# Minibinder design review: the myosin-M PH domain

A lone glutamate is the only acidic residue at this site, amid β-strands rich in leucine, phenylalanine and lysine. The target is the PH domain of the myosin-M heavy chain from Dictyostelium discoideum.

Target sequence: TLLMEGTVSAVKELNSEDSLSRTLFLFNNLILICSFGTNVLSTAINQFKTKKLKLKAKIPISDSRLIFVSDTDSVKYALEIVNIKEDSNYILCFNNDQDRSKWFKQIKALIQ

Starting binder, 76 residues in three helices: QSLKERLMRRGRRYYERNRERMMRRGRRQLRRAEAGEDEEDEEEEEDAAEDAGLPEEEQMVRIYGLAYYIAEVATQ

Co-folded model of the target and the binder:
């Protein structure tokens, strides 16, 4: 079940080229980290805009830990998600504290 | 209730009605992400052309539907 959708300003663990903007989808059992954009399709006479979603990473909720990351000069409004079984971690930088708090609360409830 | 919430519910219904076709799209997304590939193939171009010209709301409905398919395939 899809519970929430939102945008983060950076995902620092993955790739500096991919750290600009990501769209998150929170399902009850996993989080999808995606890139979301607009493609321009050209025809002989017109250009059309279409929306495009590409999956970049998936984070299982099971065996994950959620860490509230203290703000620094370079990293603000961040949460860290660590999955021990997958040996992975992700730093999600939200646009404001309200979004970070909302996502923290919802993800924490799922992890229990 | 917000527009986003309505579009997400419409996306779920779209996903339910179009499961087999969109499941293939979800599998492709997972394979690409696992391989670290960023290439687009013929099927992806056909999907984009199919969505071309749709109102933005309808395109978002299909985006949410795709997220559902990816999540379903990822949990199998």
């Amino acid at each position: 079940t899809l519970l929430m959708e939102g945008t983060v300003s950076a995902v620092k663990e993955l790739n500096s080229e991919d750290s600009l903007s990501r769209t998150l989808f929170l399902f009850n059992n996993l989080i999808l980290i995606c890139s979301f954009g607009t493609n321009v399709l050209s025809t002989a006479i017109n250009q059309f805009k279409t929306k495009k979603l590409k999956l970049k990473a998936k984070i299982p909720i099971s065996d994950s830990r959620l860490i509230f990351v203290s703000d620094t000069d370079s990293v603000k409004y961040a949460l860290e998600i660590v999955n021990i079984k997958e040996d992975s971690n992700y730093i999600l930088c939200f646009n404001n504290d309200q979004d970070r708090s909302k996502w923290f609360k919802q993800i924490k409830a799922l992890i229990q | 209730q917000s527009l986003k919430e309505r579009l997400m519910r419409r996306g779920r219904r779209y996903y339910e009605r179009n499961r087999e076709r969109m499941m293939r799209r979800g599998r492709r997304q997972l394979r690409r992400a696992e391989a670290g590939e960023d290439e687009e193939d013929e099927e992806e171009e056909e999907d984009a052309a199919e969505d071309a010209g749709l109102p933005e709301e309808e395109q978002m409905v299909r985006i949410y539907g795709l997220a559902y398919y990816i999540a379903e395939v990822a949990t199998q």

Every structure and binding effect here is computed rather than measured. Residues belong to the binder unless marked as the target's.

## Step 1: A33V, A49T, Y64L

First come A33V, A49T and Y64L. Predicted call: reduced binding. V33 adds target K56 to alanine's contact with target L55, while position 49 still only grazes target L41. Y64 rests against target E5 and F25, but leucine reaches only the latter, a plausible cost. The starting design remains the baseline.

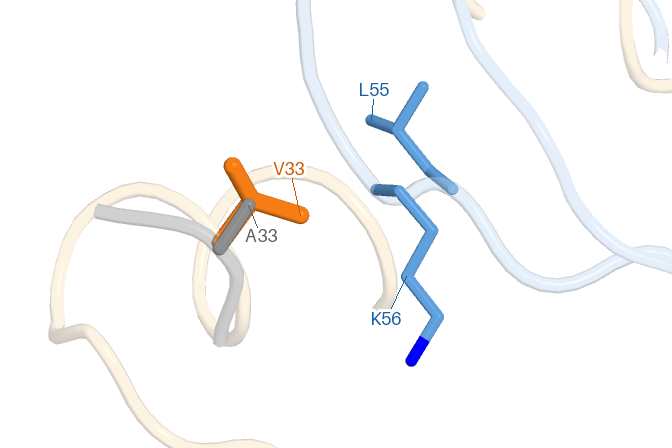
A33V beside target L55 and K56, with the old side chain gray, the new one orange and target residues blue. Dashes in these pictures mark polar contacts in a single prediction; the description keeps to bonds found in a majority of the models.

## Step 2: Q29E, D38E, I70L

As a result of Q29E, D38E and I70L, predicted affinity is neither clearly gained nor lost. E29 drops glutamine's hydrogen bonds to the target backbone at L53 and L55, E38 loses the salt bridge to target K54, and L70 gives up target L32. A new contact between T75 and target L30 may partly compensate. The baseline stays.

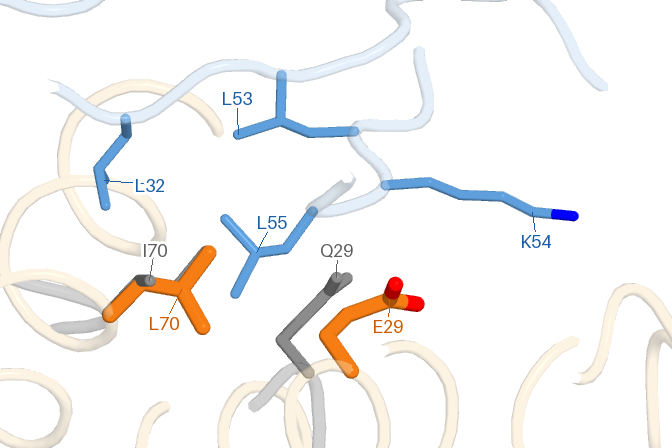
Q29E and I70L with target L32, L53, K54 and L55.

## Step 3: Q29E, A33F, E57D

Consider Q29E, A33F and E57D, which together improve predicted binding. In helix 1, A33 touches only target L55, whereas phenylalanine lies along target L55, K56, A57 and K58. Lysine's long hydrocarbon stem makes a good surface for a ring.

E29 keeps one of two hydrogen bonds to the target backbone, and position 57 makes no lasting contact either way. F33 is thus the likeliest contributor, though it is not tested alone. All three mutations enter the baseline.

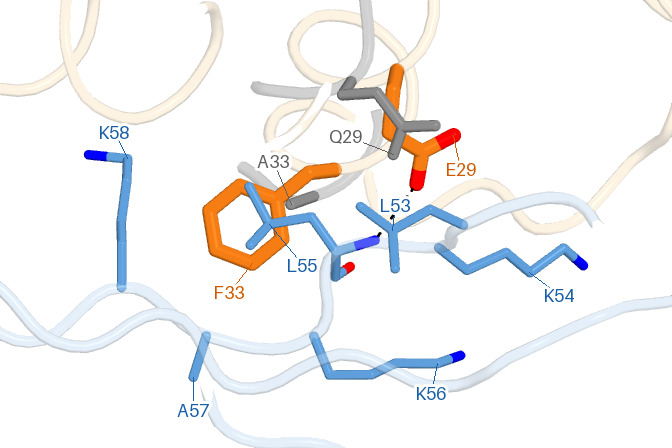
Q29E and A33F along target residues L53 to K58.

## Step 4: E44D, A52F, T75S

Next are E44D, A52F and T75S, and the prediction is enhanced binding. Loop residue F52 spans target L41 and F48, where alanine meets only the latter. S75 hydrogen-bonds to target N29, which threonine simply leans on, and D44 preserves the salt bridge to target K52. Wider nonpolar cover or the new hydrogen bond could be responsible. All three carry forward.

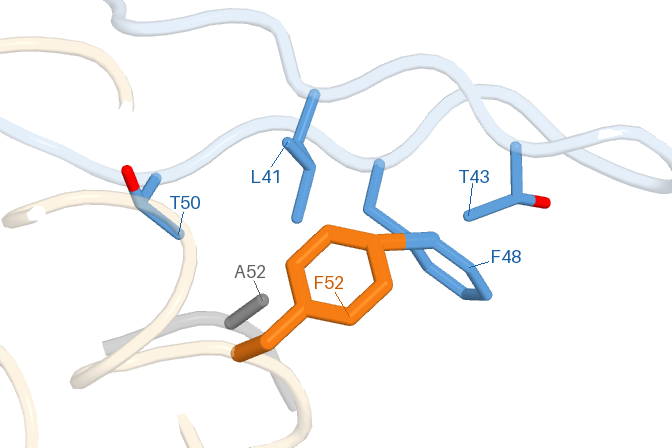
A52F with target L41, T43, F48 and T50.

## Step 5: D38E, Y69A, I70L

With D38E, Y69A and I70L, predicted affinity is gained. D38 pairs with target K54 alone, while the longer glutamate bridges target K54 and K56. Position 69 has no stable target contact, and L70 trades isoleucine's packing on target L32 for glancing contacts.

The extra salt bridge may help, but D38E and I70L also appear in the neutral step 2, so the surrounding sequence or Y69A may matter. All three join the baseline.

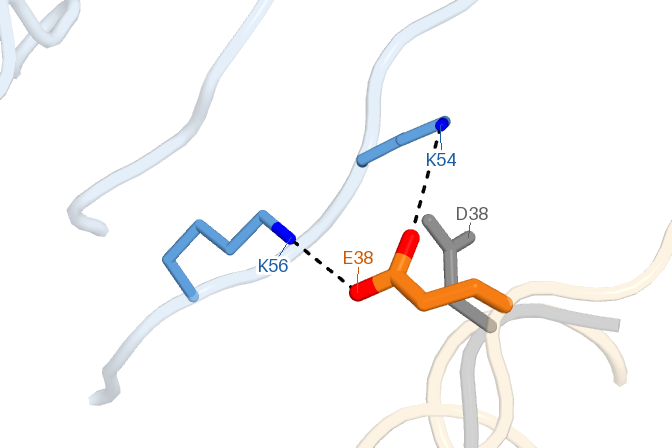
D38E with target K54 and K56.

## Step 6: E29K, Y64F, L70M

Consider E29K, Y64F and L70M, which worsen modelled binding. F64 retains tyrosine's partners, and M70 settles against target L32 and L53. K29 leaves target K54 and moves its hydrogen bond from the target's L55 backbone to L53. Positive charge beside a lysine-rich strand may be the problem, as may I63 losing target K51 and K52. The baseline holds.

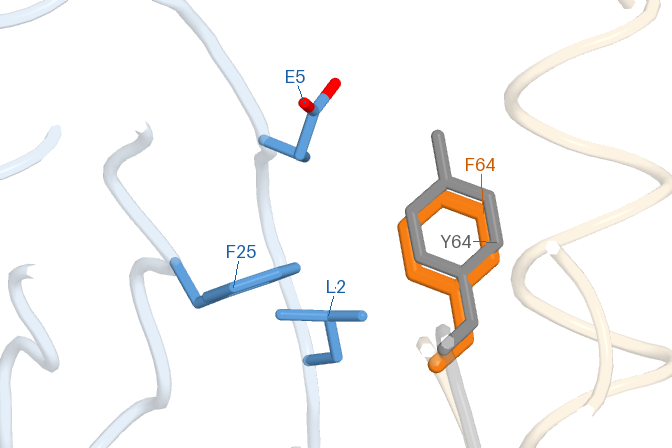
Y64F with target L2, E5 and F25.

## Step 7: K4R, A48D, F52E

For K4R, A48D and F52E, the predicted call is sharply reduced binding. Arginine loses K4's salt bridge and hydrogen bond to target E5, despite sharing its charge. D48 loses alanine's packing on target N39 and L41, and E52 keeps only target F48. The binder shifts, perhaps because two carboxylates suit this largely nonpolar patch poorly. None is kept.

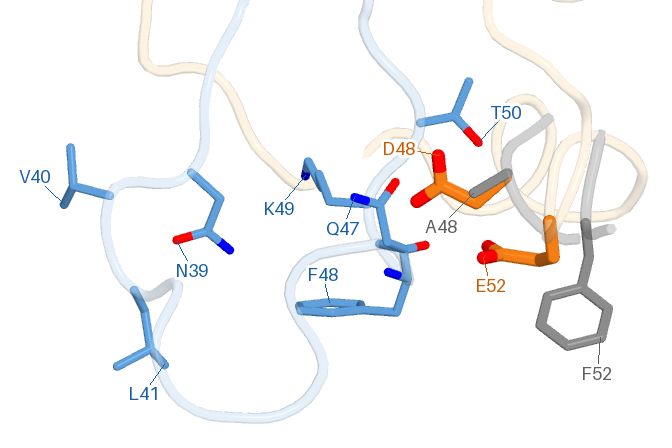
A48D and F52E near target N39, L41, F48 and T50.

## Step 8: L30I, F52N, L70Q

As a result of L30I, F52N and L70Q, much predicted affinity is lost. No reliable complex emerges, so the new contacts are unknown. In the baseline, L30 meets target K58, F52 covers target L41 and F48, and L70 brushes three target leucines. Placing two amides near nonpolar surfaces may be costly. The baseline is unchanged.

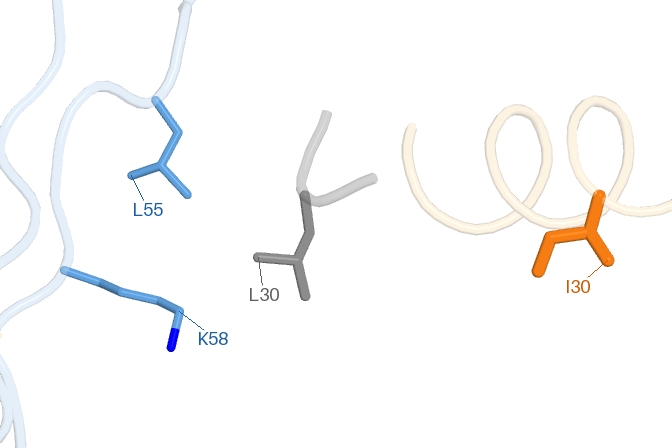
L30I overlaid on the baseline pose, with target L55 and K58.

## Step 9: L30K, F33W, S75D

Take L30K, F33W and S75D, which are expected to worsen binding. K30 loses leucine's contact with target K58, possibly through repulsion. W33 gains a hydrogen bond to the target's K56 backbone but no longer covers target A57, and D75 loses serine's hydrogen bond to target N29. Any of these could contribute, and none is retained.

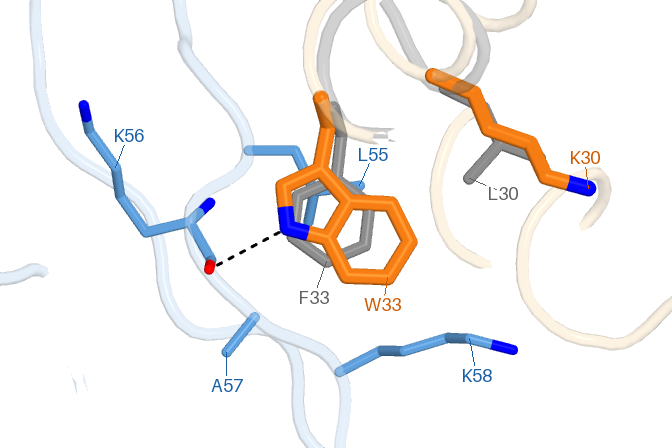
F33W and L30K with target L55, K56, A57 and K58.

## Step 10: R32F, Q59E, Y64N

This step tries R32F, Q59E and Y64N. Predicted call: greatly reduced binding. F32 removes a like charge near target K52 but makes no lasting contact, and E59 still hydrogen-bonds to the target's K51 backbone. Asparagine cannot reproduce Y64's packing on target L2, E5 and F25, a likely cost, and D44 also loses its salt bridge to target K52. The baseline stands.

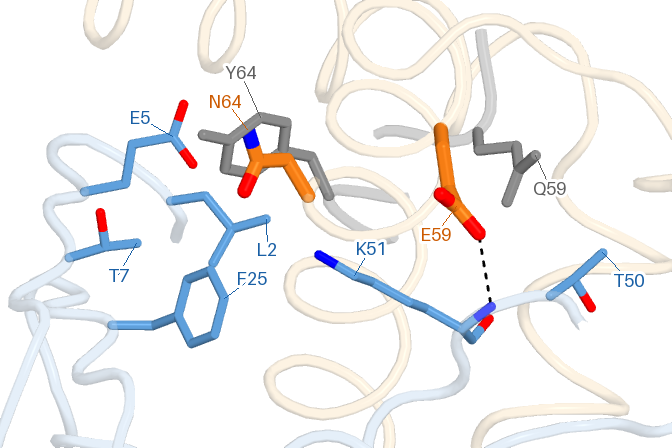
Y64N and Q59E with target L2, E5, F25 and K51.

## Step 11: E56D, Q59S, Y68E

Following E56D, Q59S and Y68E, predicted affinity falls steeply. The variant cannot be placed with confidence. In the baseline, Y68 covers target T1, L2 and F27 and hydrogen-bonds to the target backbone, while E56 and Q59 hold target K51. Glutamate probably replaces that ring poorly, and the shorter D56 and S59 may not reach their partner. The set is dropped.

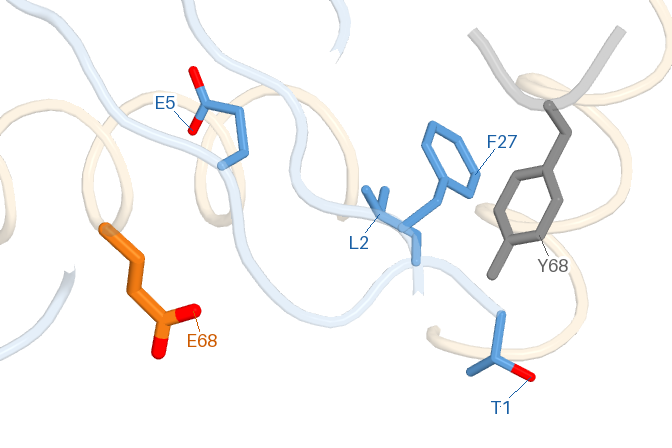
Y68E overlaid on the baseline pose, with target T1, L2, E5 and F27.

## Step 12: F33L, E40H, L70N

Consider F33L, E40H and L70N, which make computed binding far worse. There is no dependable pose to inspect. Leucine may cover less of target L55 to K58 than F33 does, and N70 would put a polar group among target leucines. E40 only skims the target, so its share is unclear. Nothing carries forward.

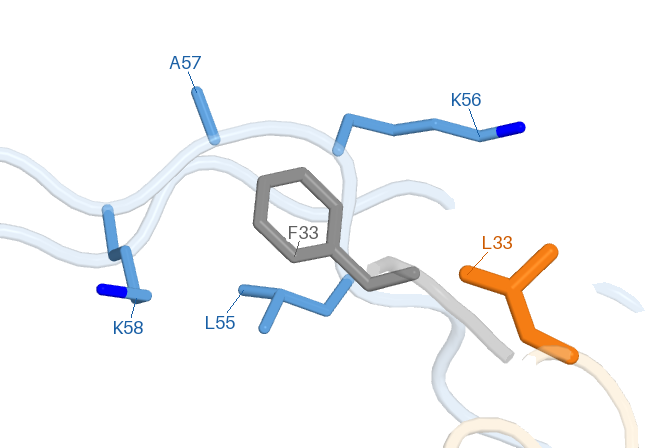
F33L overlaid on the baseline pose, with target L55 to K58.

## Step 13: D51T, L66W, A67L

For D51T, L66W and A67L, the prediction is reduced binding. Position 51 loosens its contact with target T50. The enlarged helix 3 residues keep their partners: target L53 for W66, and target F25 and F27 for L67. Elsewhere, K4 loses its bonds to target E5 and M8 leaves target M4, suggesting that added bulk disturbs the fit. The baseline stays.

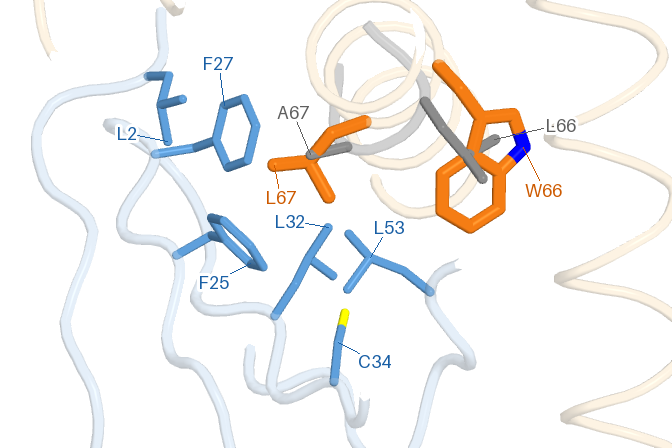
A67L and L66W with target F25, F27, L32 and L53.

## Step 14: F52Q, E56N, L66F

As a result of F52Q, E56N and L66F, predicted affinity stays about level. Q52 keeps target F48 but loses target L41, N56 forfeits the salt bridge to target K51, and F66 sits on target L53 as leucine does. The lost contacts seem dispensable here, or are offset as L70 closes on target L32. The baseline is retained.

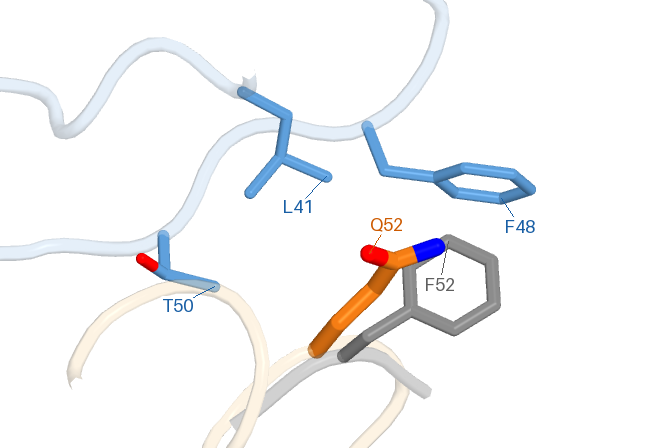
F52Q with target L41, F48 and T50.

## Step 15: M8R, E38S, L66N

Take M8R, E38S and L66N, which worsen predicted binding. R8 gives up methionine's contact with target M4 and forms a salt bridge with target E5, while K4 loses its hydrogen bond there. S38 loses both lysine salt bridges, N66 scarcely reaches target L53, and two bonds to target K51 disappear. These losses appear to outweigh the new pairing, and the baseline holds.

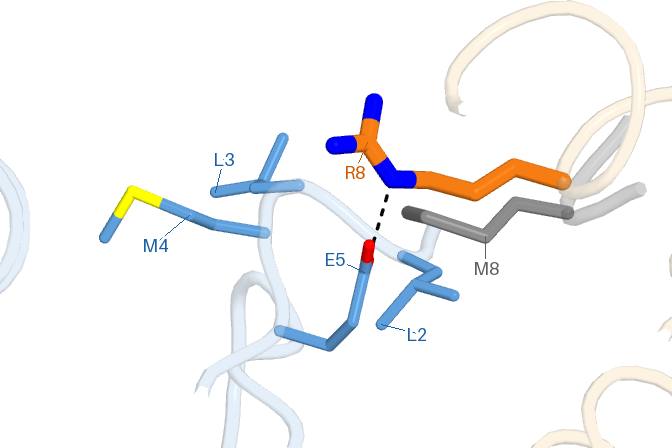
M8R with target L2, L3, M4 and E5.

## Step 16: E40K, I63E, Y68L

Here the mutations are E40K, I63E and Y68L. Predicted call: much weaker binding. Modelling yields no trustworthy arrangement. Baseline I63 nestles against target F36, K51, K52 and L53, where burying a carboxylate could be costly despite the nearby lysines. L68 lacks tyrosine's ring and hydroxyl, and K40 may repel target K52. None is adopted.

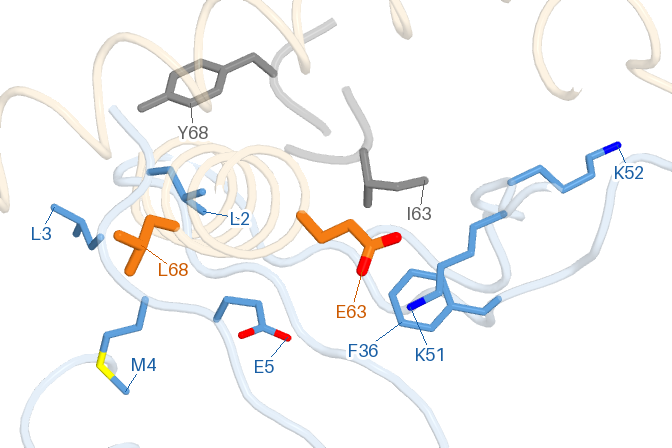
I63E and Y68L overlaid on the baseline pose, with target L2, F36, K51 and K52.

## Step 17: K4S, E38K, E56S

With K4S, E38K and E56S, predicted affinity is heavily reduced. All three positions disengage, removing salt bridges to target E5, K54, K56 and K51, and the binder shifts. Charge pairing probably helps position it, and K38 would bring a like charge to the target's lysines. The baseline is unchanged.

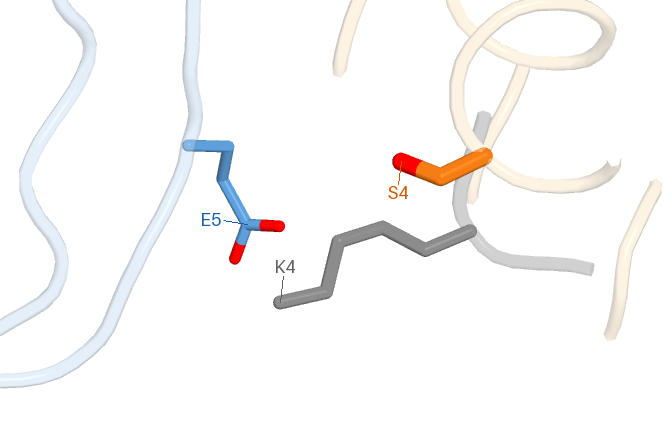
K4S with target E5.

## What the target wants

The best design is the baseline from step 5, carrying Q29E, A33F, D38E, E44D, A52F, E57D, Y69A, I70L and T75S. It is predicted to bind far better than the start, with a confidently modelled interface.

Final sequence: QSLKERLMRRGRRYYERNRERMMRRGRRELRRFEAGEEEEDEEDEEDAAEDFGLPEDEQMVRIYGLAYALAEVASQ

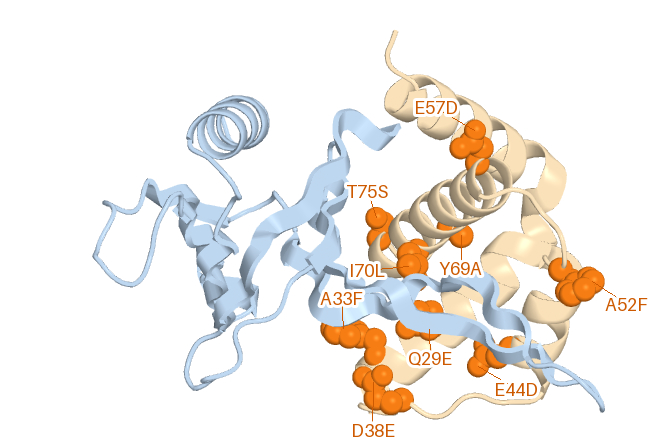
The final complex, with the target pale blue, the binder pale orange and side chains that differ from the start as orange spheres.

The predictions favor a nonpolar face on helix 3: I63 against target F36 and L53, tyrosines at 64 and 68 over target L2, F25 and F27, a small residue at 67, and leucine or phenylalanine at 66. Beside it, they favor F33 along target L55 to K58 and F52 on target L41 and F48, although glutamine at 52 is tolerated in one combination.

Around this core, they favor complementary charges: K4 for target E5, and acids at 38 and 44 for target K54, K56 and K52. The acid at 56 appears less essential. E29 and Q59 hydrogen-bond to the target backbone, and S75 to target N29.

The predictions disfavor combinations that put polar residues at 63 or 70, remove the rings at 33, 64 or 68, enlarge 66 and 67 together, or place lysine at 29, 30 or 38. Since every step changes three residues, each of these preferences remains an inference.